# Side-chain changes in a minibinder against a Gilvimarinus antirestriction protein

The site on this antirestriction protein from Gilvimarinus poses a problem of mixed chemistry. Leucines and aromatic rings lie among glutamates and arginines, next to loops with exposed backbone groups. A binder has to cover the nonpolar surface without stranding the polar groups, which lose water when a complex forms.

The starting binder was a 65-residue minibinder, and a script chose each change and applied it to the best design so far. All structures and binding outcomes here were predicted by computation, and none was measured in an assay.

Target sequence: MQSNAAEVQPVTAEAVPTEERVDTLPSFFPSCYLEFELMVFDVARTISKTYQGVSGYWQFYRLSNGGFYMAPHCDGEFEVTIPFGNGFRGSLSADAFGVAVTLYAYCFIAEKFQDADLADHYARLYDYMSDHKEAGSIWQAID

Starting binder sequence: MDLEKKIKYSDAEKDFLEENNISLQMMIDFAKYDFGYPEELEELSDEELQEYMDEALDIVIEFFQ

Folding the sequences together gives this model.
Amino acid sequence: MQSNAAEVQPVTAEAVPTEERVDTLPSFFPSCYLEFELMVFDVARTISKTYQGVSGYWQFYRLSNGGFYMAPHCDGEFEVTIPFGNGFRGSLSADAFGVAVTLYAYCFIAEKFQDADLADHYARLYDYMSDHKEAGSIWQAID
Amino acid sequence: MDLEKKIKYSDAEKDFLEENNISLQMMIDFAKYDFGYPEELEELSDEELQEYMDEALDIVIEFFQ
Repeated sequence: MQSNAAEVQPVTAEAVPTEERVDTLPSFFPSCYLEFELMVFDVARTISKTYQGVSGYWQFYRLSNGGFYMAPHCDGEFEVTIPFGNGFRGSLSADAFGVAVTLYAYCFIAEKFQDADLADHYARLYDYMSDHKEAGSIWQAID
Repeated sequence: MDLEKKIKYSDAEKDFLEENNISLQMMIDFAKYDFGYPEELEELSDEELQEYMDEALDIVIEFFQ
């Protein structure tokens, strides 16, 4: 067993090039990638009215630990209100918003499909979030 | 103006969406944010919008085959 405490490396994110998008989600979630992506957009619409003013595709990100998230491709900030949970109200960057939304999508889809791989992806993205500049705000949104 | 009112899917296509619990709003979100057009869907002509939405539905149908 390898110790996590002795060699903690920051999890990094790499943007998926546009030409690779069509194969990316199927490679991560071969049995549910469409349901996953639809859930991401549905969560985003539910928790932020600011999101409705965003145009353009969401950027996909591969994580160095094998995880995945997606986020709006813009420089704006999103006002977030979580109506179905902890009552979080706050502002997140587009990147942090994507992290929070993706974490929720993993939870909701994992309940629906009872898929252990989705729980692993939640954990991998949670690890990325823990070192994020906005970790505190993301953590409060998803708690 | 509500994009949902501009988009025309056949009765068979609407039945498909309903059977799979996919709303028309979910289709709009998929088309808008998965392909990532550089412009807003609201700025497309009716014909361009319909072509784009037909392509989006083809992808979704292929997934559920």

In the starting model, the binder's third helix supplied most of the interface, with Q25, M26, D29, F30, Y33 and D34 facing a target surface that included L34, E37, L38, F41, R45 and W58. Binder I22, in a loop, touched target L38. From the fourth helix, binder V60, F63 and F64 gathered around target L34. Both chains have a tyrosine numbered 33.

## Trial 1: Y33→R

Checked in silico, Y33→R looked like a downgrade for the binder. Its tyrosine, in the third helix, had rested against target F41, Y51 and W58. The hydroxyl was hydrogen-bonded to the backbone of target V54, and the main chain to that of target W58. With arginine, the binder could not be placed reliably. A flexible, charged chain was probably a poor substitute for a ring in these aromatic surroundings.

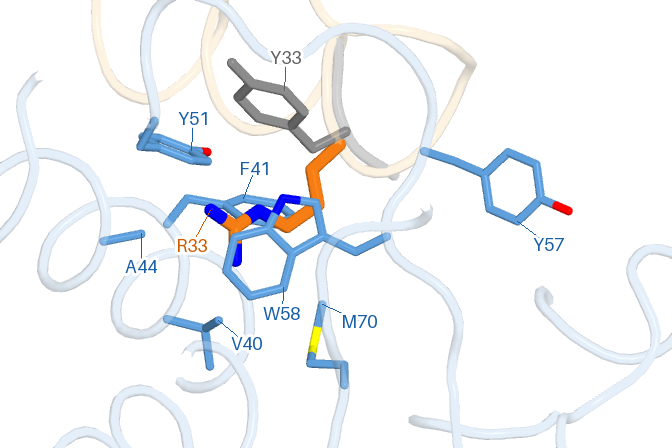
Binder Y33→R overlaid on the earlier pose, with the old side chain gray, the new one orange and target residues, including F41, Y51 and W58, blue. The close-ups each come from a single predicted structure, whose polar contacts are dashed; the text counts only contacts that most of the models share.

## Trial 2: Y33→D

In this binder, Y33→D reduced predicted binding. No dependable complex emerged, so there were no new contacts to inspect. Aspartate is much shorter than tyrosine and costly to remove from water, and it probably could neither cover target F41 nor reach the V54 backbone.

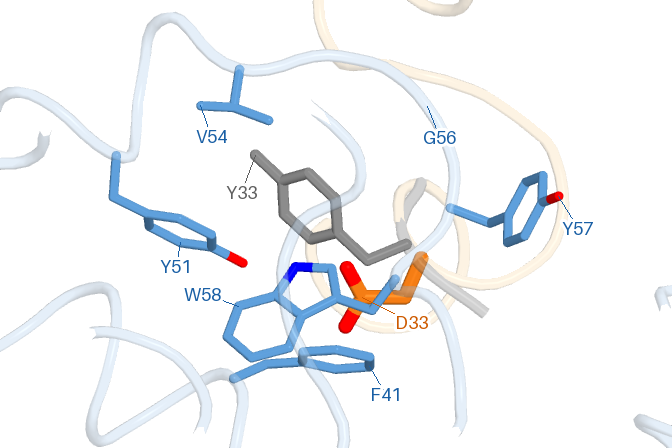
Binder Y33→D overlaid on the earlier pose, near target F41, Y51, V54 and W58.

## Trial 3: Y33→K

In the Y33→K variant, the computed interaction with the target was weakened. The binding geometry was again uncertain. Lysine has a hydrocarbon stem but no flat face to offer the target's rings. Since both signs of charge had fared worse, the loss of tyrosine seemed a likelier cause than any particular repulsion.

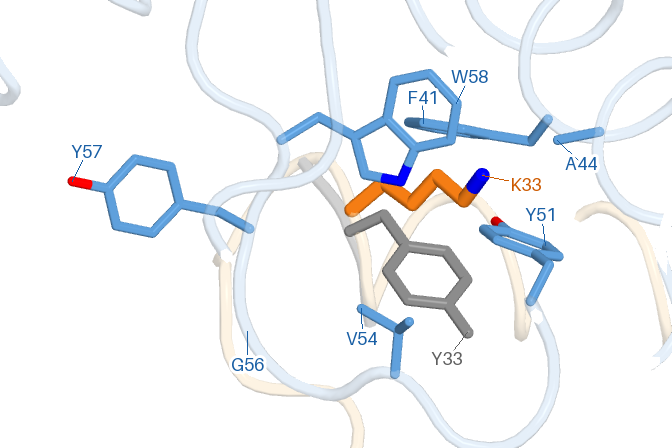
Binder Y33→K superimposed on the earlier pose, among target F41, Y51, Y57 and W58.

## Trial 4: Y33→F

Carrying Y33→F, the binder was predicted to attach less firmly. Phenylalanine kept the ring and lacked only the hydroxyl that had bonded to the backbone of target V54, yet the model found no trustworthy placement. This suggested that an aromatic ring alone was insufficient, and that the hydrogen bond helped fix its position.

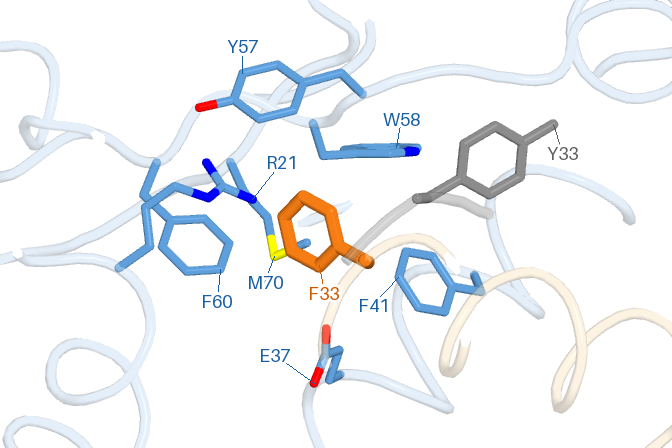
Binder Y33→F, shown with target R21, E37, F41, W58 and F60.

## Trial 5: D34→Q

Modeling suggested that D34→Q loosened binding relative to the best design so far. Binder D34, in the third helix, had hydrogen-bonded through its backbone to target R21 and lain against target E37, a like charge. Neutral glutamine might have eased that repulsion, but the variant had no well-defined pose. Attraction to the positive R21, or the compact shape of aspartate, may have mattered more.

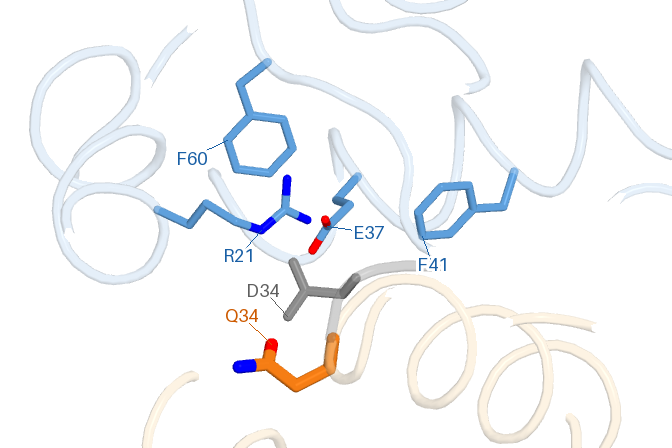
Binder D34→Q overlaid on the earlier pose, beside target R21, E37, F41 and F60.

## Trial 6: F30→Y

The note on F30→Y was that it seemed to help predicted binding. At this third-helix position, both rings lay against target L34, E37 and L38. A hydroxyl may suit the boundary between leucines and a glutamate, but it formed no identified hydrogen bond, so the residue's contacts did not explain the gain. Y30 was carried forward.

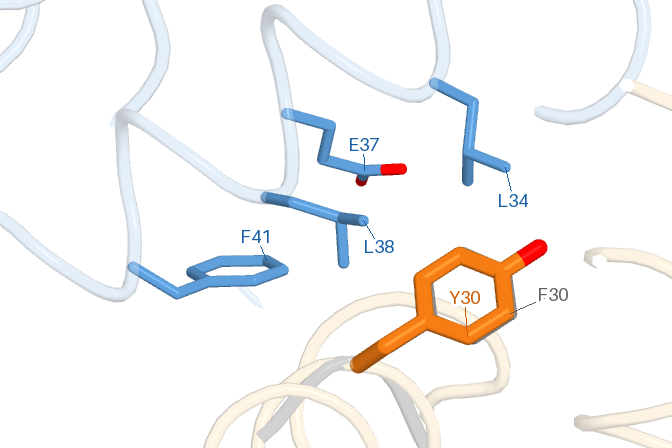
Binder F30→Y, with target L34, E37, L38 and F41.

## Trial 7: I61→K

On computational testing, I61→K looked like a wash. Neither side chain at this fourth-helix position kept steady contact with the target, which probably explained why a charge was tolerated. Elsewhere, a contact that binder D29 made with target Y51 in the best design so far disappeared at no evident cost. I61 was retained.

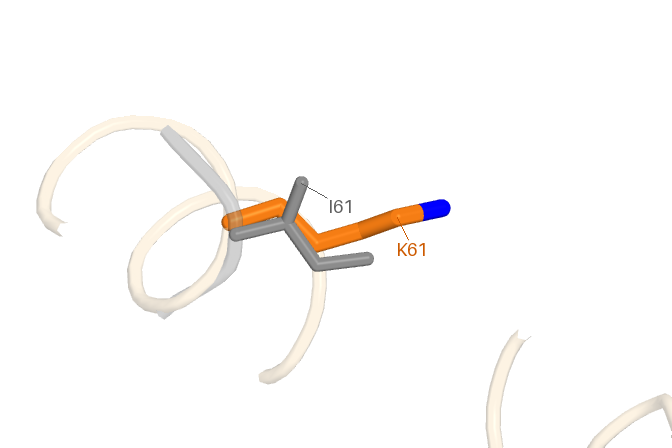
Binder I61→K, with no target residue near enough to draw.

## Trial 8: Y33→W

Introducing Y33→W sharply reduced predicted binding. The binder's tyrosine had fitted against target F41, Y51, V54 and W58, whereas the tryptophan variant could not be docked with confidence. The larger indole probably could not reproduce both that fit and the hydroxyl's bond to the V54 backbone. Together with the earlier replacements, this pointed to a need for tyrosine's particular shape and polar tip.

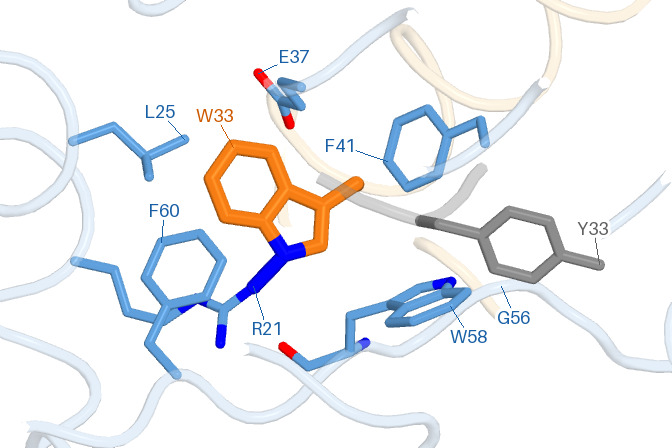
Binder Y33→W, shown with target R21, E37, F41, W58 and F60.

## Trial 9: D34→M

In the D34→M variant, the modeled interaction was greatly weakened. In the best design so far, binder D34 formed a salt bridge with target R21 as well as its backbone hydrogen bond. Methionine cannot form that ion pair, and no reliable arrangement was found. Like glutamine, it is longer than aspartate and uncharged, which supported the inference that a short acid suited this spot despite nearby target E37.

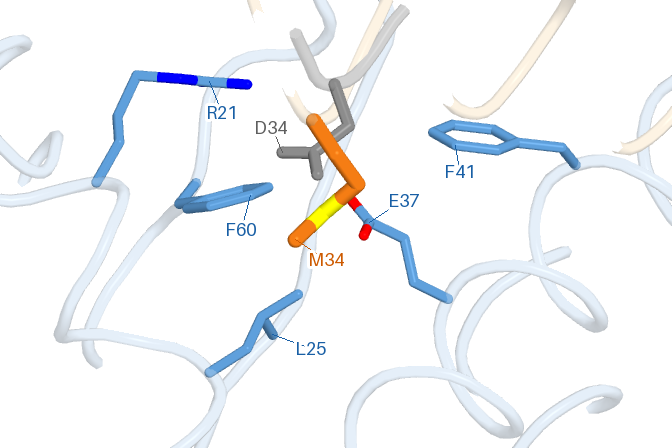
Binder D34→M superimposed on the earlier pose, near target R21, L25, E37 and F41.

## Trial 10: F63→I

With F63→I, the binder was expected to hold the target less firmly. Phenylalanine, in the fourth helix, had spread across target C32, Y33, L34 and E35, while isoleucine reached only target Y33 and L34. Binder M26 gained a contact with target D42, and binder D29 lost its contact with target Y51. The smaller, branched side chain probably covered too little of this patch, and it was not kept.

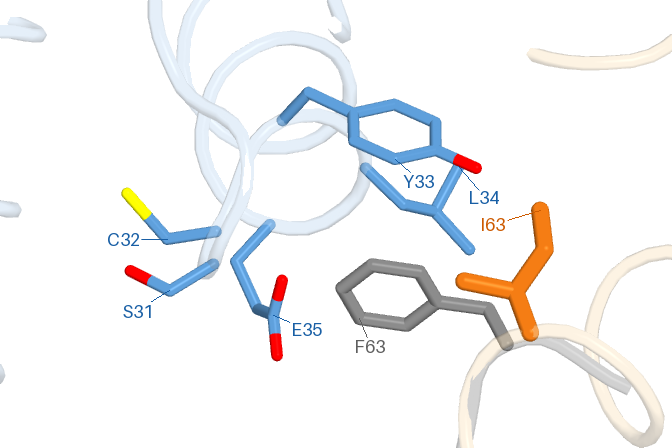
Binder F63→I, beside target S31, C32, Y33, L34 and E35.

## Trial 11: E40→R

The modeled complex suggested that E40→R left binding about where it stood in the best design so far. This binder loop residue exchanged a hydrogen bond to target S55 for simple packing against it, and binder D29 again lost touch with target Y51. Tolerance of a charge reversal implied that the hydrogen bond contributed little. E40 stayed.

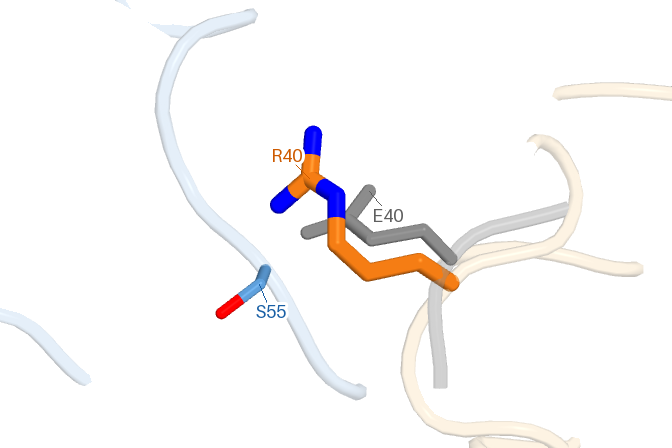
Binder E40→R, next to target S55.

## Trial 12: K32→F

The verdict on K32→F was that it seemed to hurt predicted binding severely. The lysine, in the third helix, had only grazed target Q52, V54, G56 and Y57, yet the phenylalanine variant had no convincing bound position. Such light contacts did not explain so large a loss. A rigid ring may have crowded the target loop engaged by binder Y33, or the lysine's charge may have been useful.

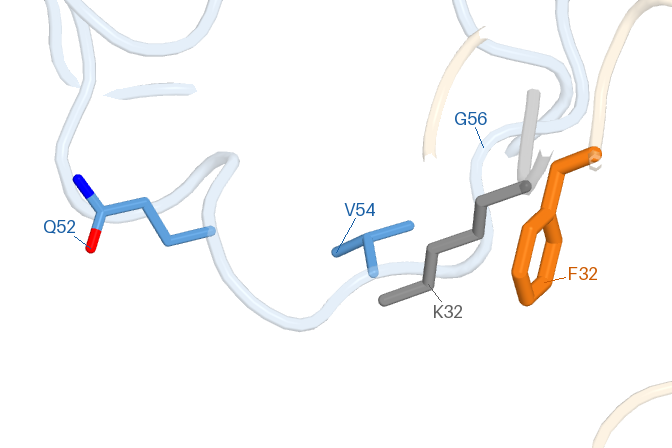
Binder K32→F, with target Q52, V54 and G56.

## Trial 13: F63→Y

Evaluated in silico, F63→Y looked like an upgrade. The ring still lay against target Y33, L34 and E35, though no longer C32, and the side chain now hydrogen-bonded to target E35 and the backbone of target S31. Where isoleucine had given up the broad aromatic face, tyrosine kept it and added a hydroxyl with polar partners, a plausible source of the gain. Y63 was carried forward alongside Y30.

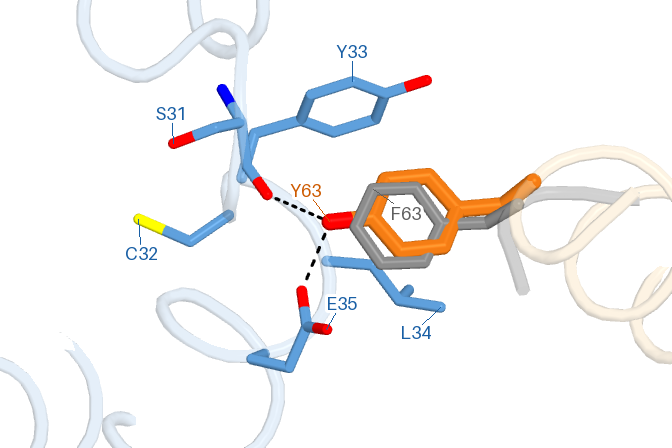
Binder F63→Y, beside target S31, C32, Y33, L34 and E35.

## Trial 14: E39→M

In this binder, E39→M did not appreciably alter computed binding. Neither glutamate nor methionine made lasting contact with the target from this loop, so the added nonpolar surface apparently had nothing to cover. The change was dropped.

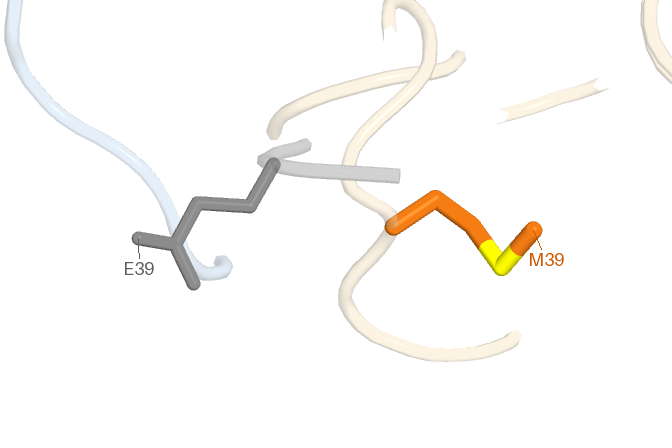
Binder E39→M, with the old binder overlaid on the new pose and no target residue close enough to show.

## Trial 15: M1→N

In the M1→N variant, the predicted interaction with the target was strengthened. The binder's first residue had no persistent target contact before or after, so the contacts offered no explanation. N1 joined Y30 and Y63 in the best design so far.

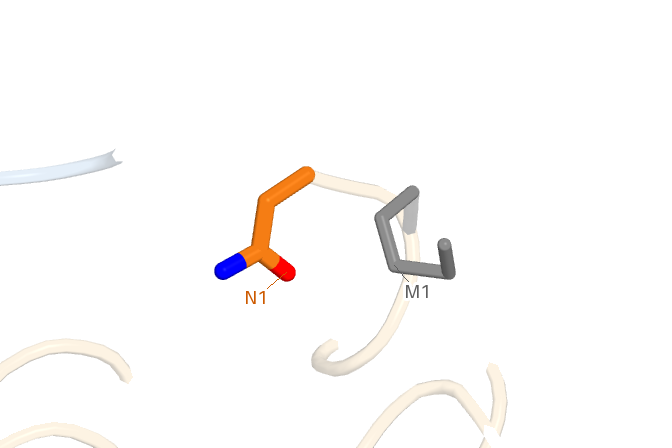
Binder M1→N, with the old binder overlaid on the new pose and no target residue within drawing range.

## Trial 16: I61→K

Carrying I61→K, the updated binder was predicted to attach about as firmly as without it. Position 61 again made no steady contact with the target. Binder Y33 lost a hydrogen bond to the backbone of target Y51, present in the best design so far, without a clear penalty. Isoleucine was again retained.

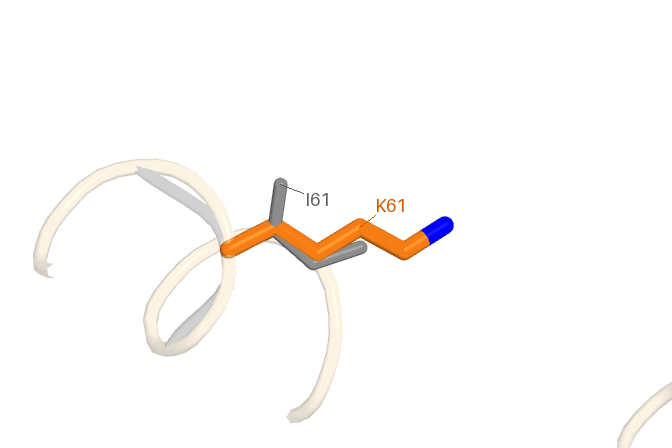
Binder I61→K, with no target residue close enough to appear.

## Trial 17: E39→Y

The modeled complex suggested that E39→Y made little difference to binding relative to the best design so far. Like glutamate and methionine, tyrosine found no stable partner on the target from this loop. Its ring and hydroxyl presumably needed a matching surface to be useful, and E39 stayed.

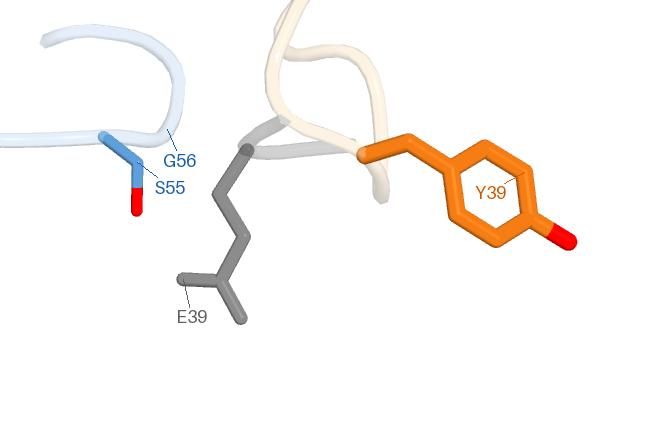
Binder E39→Y, with target S55 and G56.

## The final design: M1→N, F30→Y and F63→Y

The best design overall combined M1→N, F30→Y and F63→Y. It was predicted to bind far better than the starting design, and its interface was modeled with confidence.

Final binder sequence: NDLEKKIKYSDAEKDFLEENNISLQMMIDYAKYDFGYPEELEELSDEELQEYMDEALDIVIEYFQ

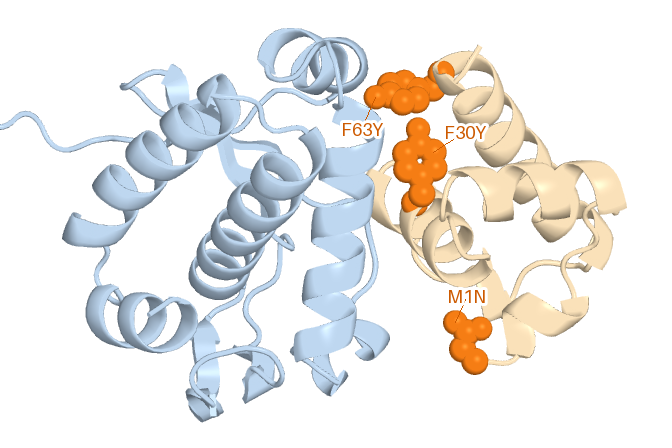
The final complex, with the target pale blue, the binder pale orange and the side chains from M1→N, F30→Y and F63→Y as orange spheres.

## What the predictions favor for this target

The predictions favored an interface carried by the binder's third helix, with tyrosine at position 33. Its ring lay among target F41, Y51 and W58, its hydroxyl reached the backbone of target Y51 and V54, and its main chain paired with that of W58. Binder position 34 preferred aspartate, facing target R21, and position 30 preferred tyrosine to phenylalanine. On the fourth helix, position 63 did best as tyrosine, covering target Y33 and L34 while bonding to S31 and E35.

Around these, binder I22 and M26 covered target L38, binder V60 and F64 met target L34, and binder Q25 and D29 engaged target R45, the aspartate through a salt bridge. These positions were never varied, so their preferences remained untested. Asparagine at binder position 1 was favored for no evident reason, while the changes tried at 39, 40 and 61 made little difference.

The predictions argued against charged residues or other aromatic rings at binder position 33, longer neutral chains at 34, phenylalanine in place of K32, and isoleucine in place of the ring at 63. The variants at 32, 33 and 34 lacked reliable poses, so the reasons for avoiding them remained chemical inferences.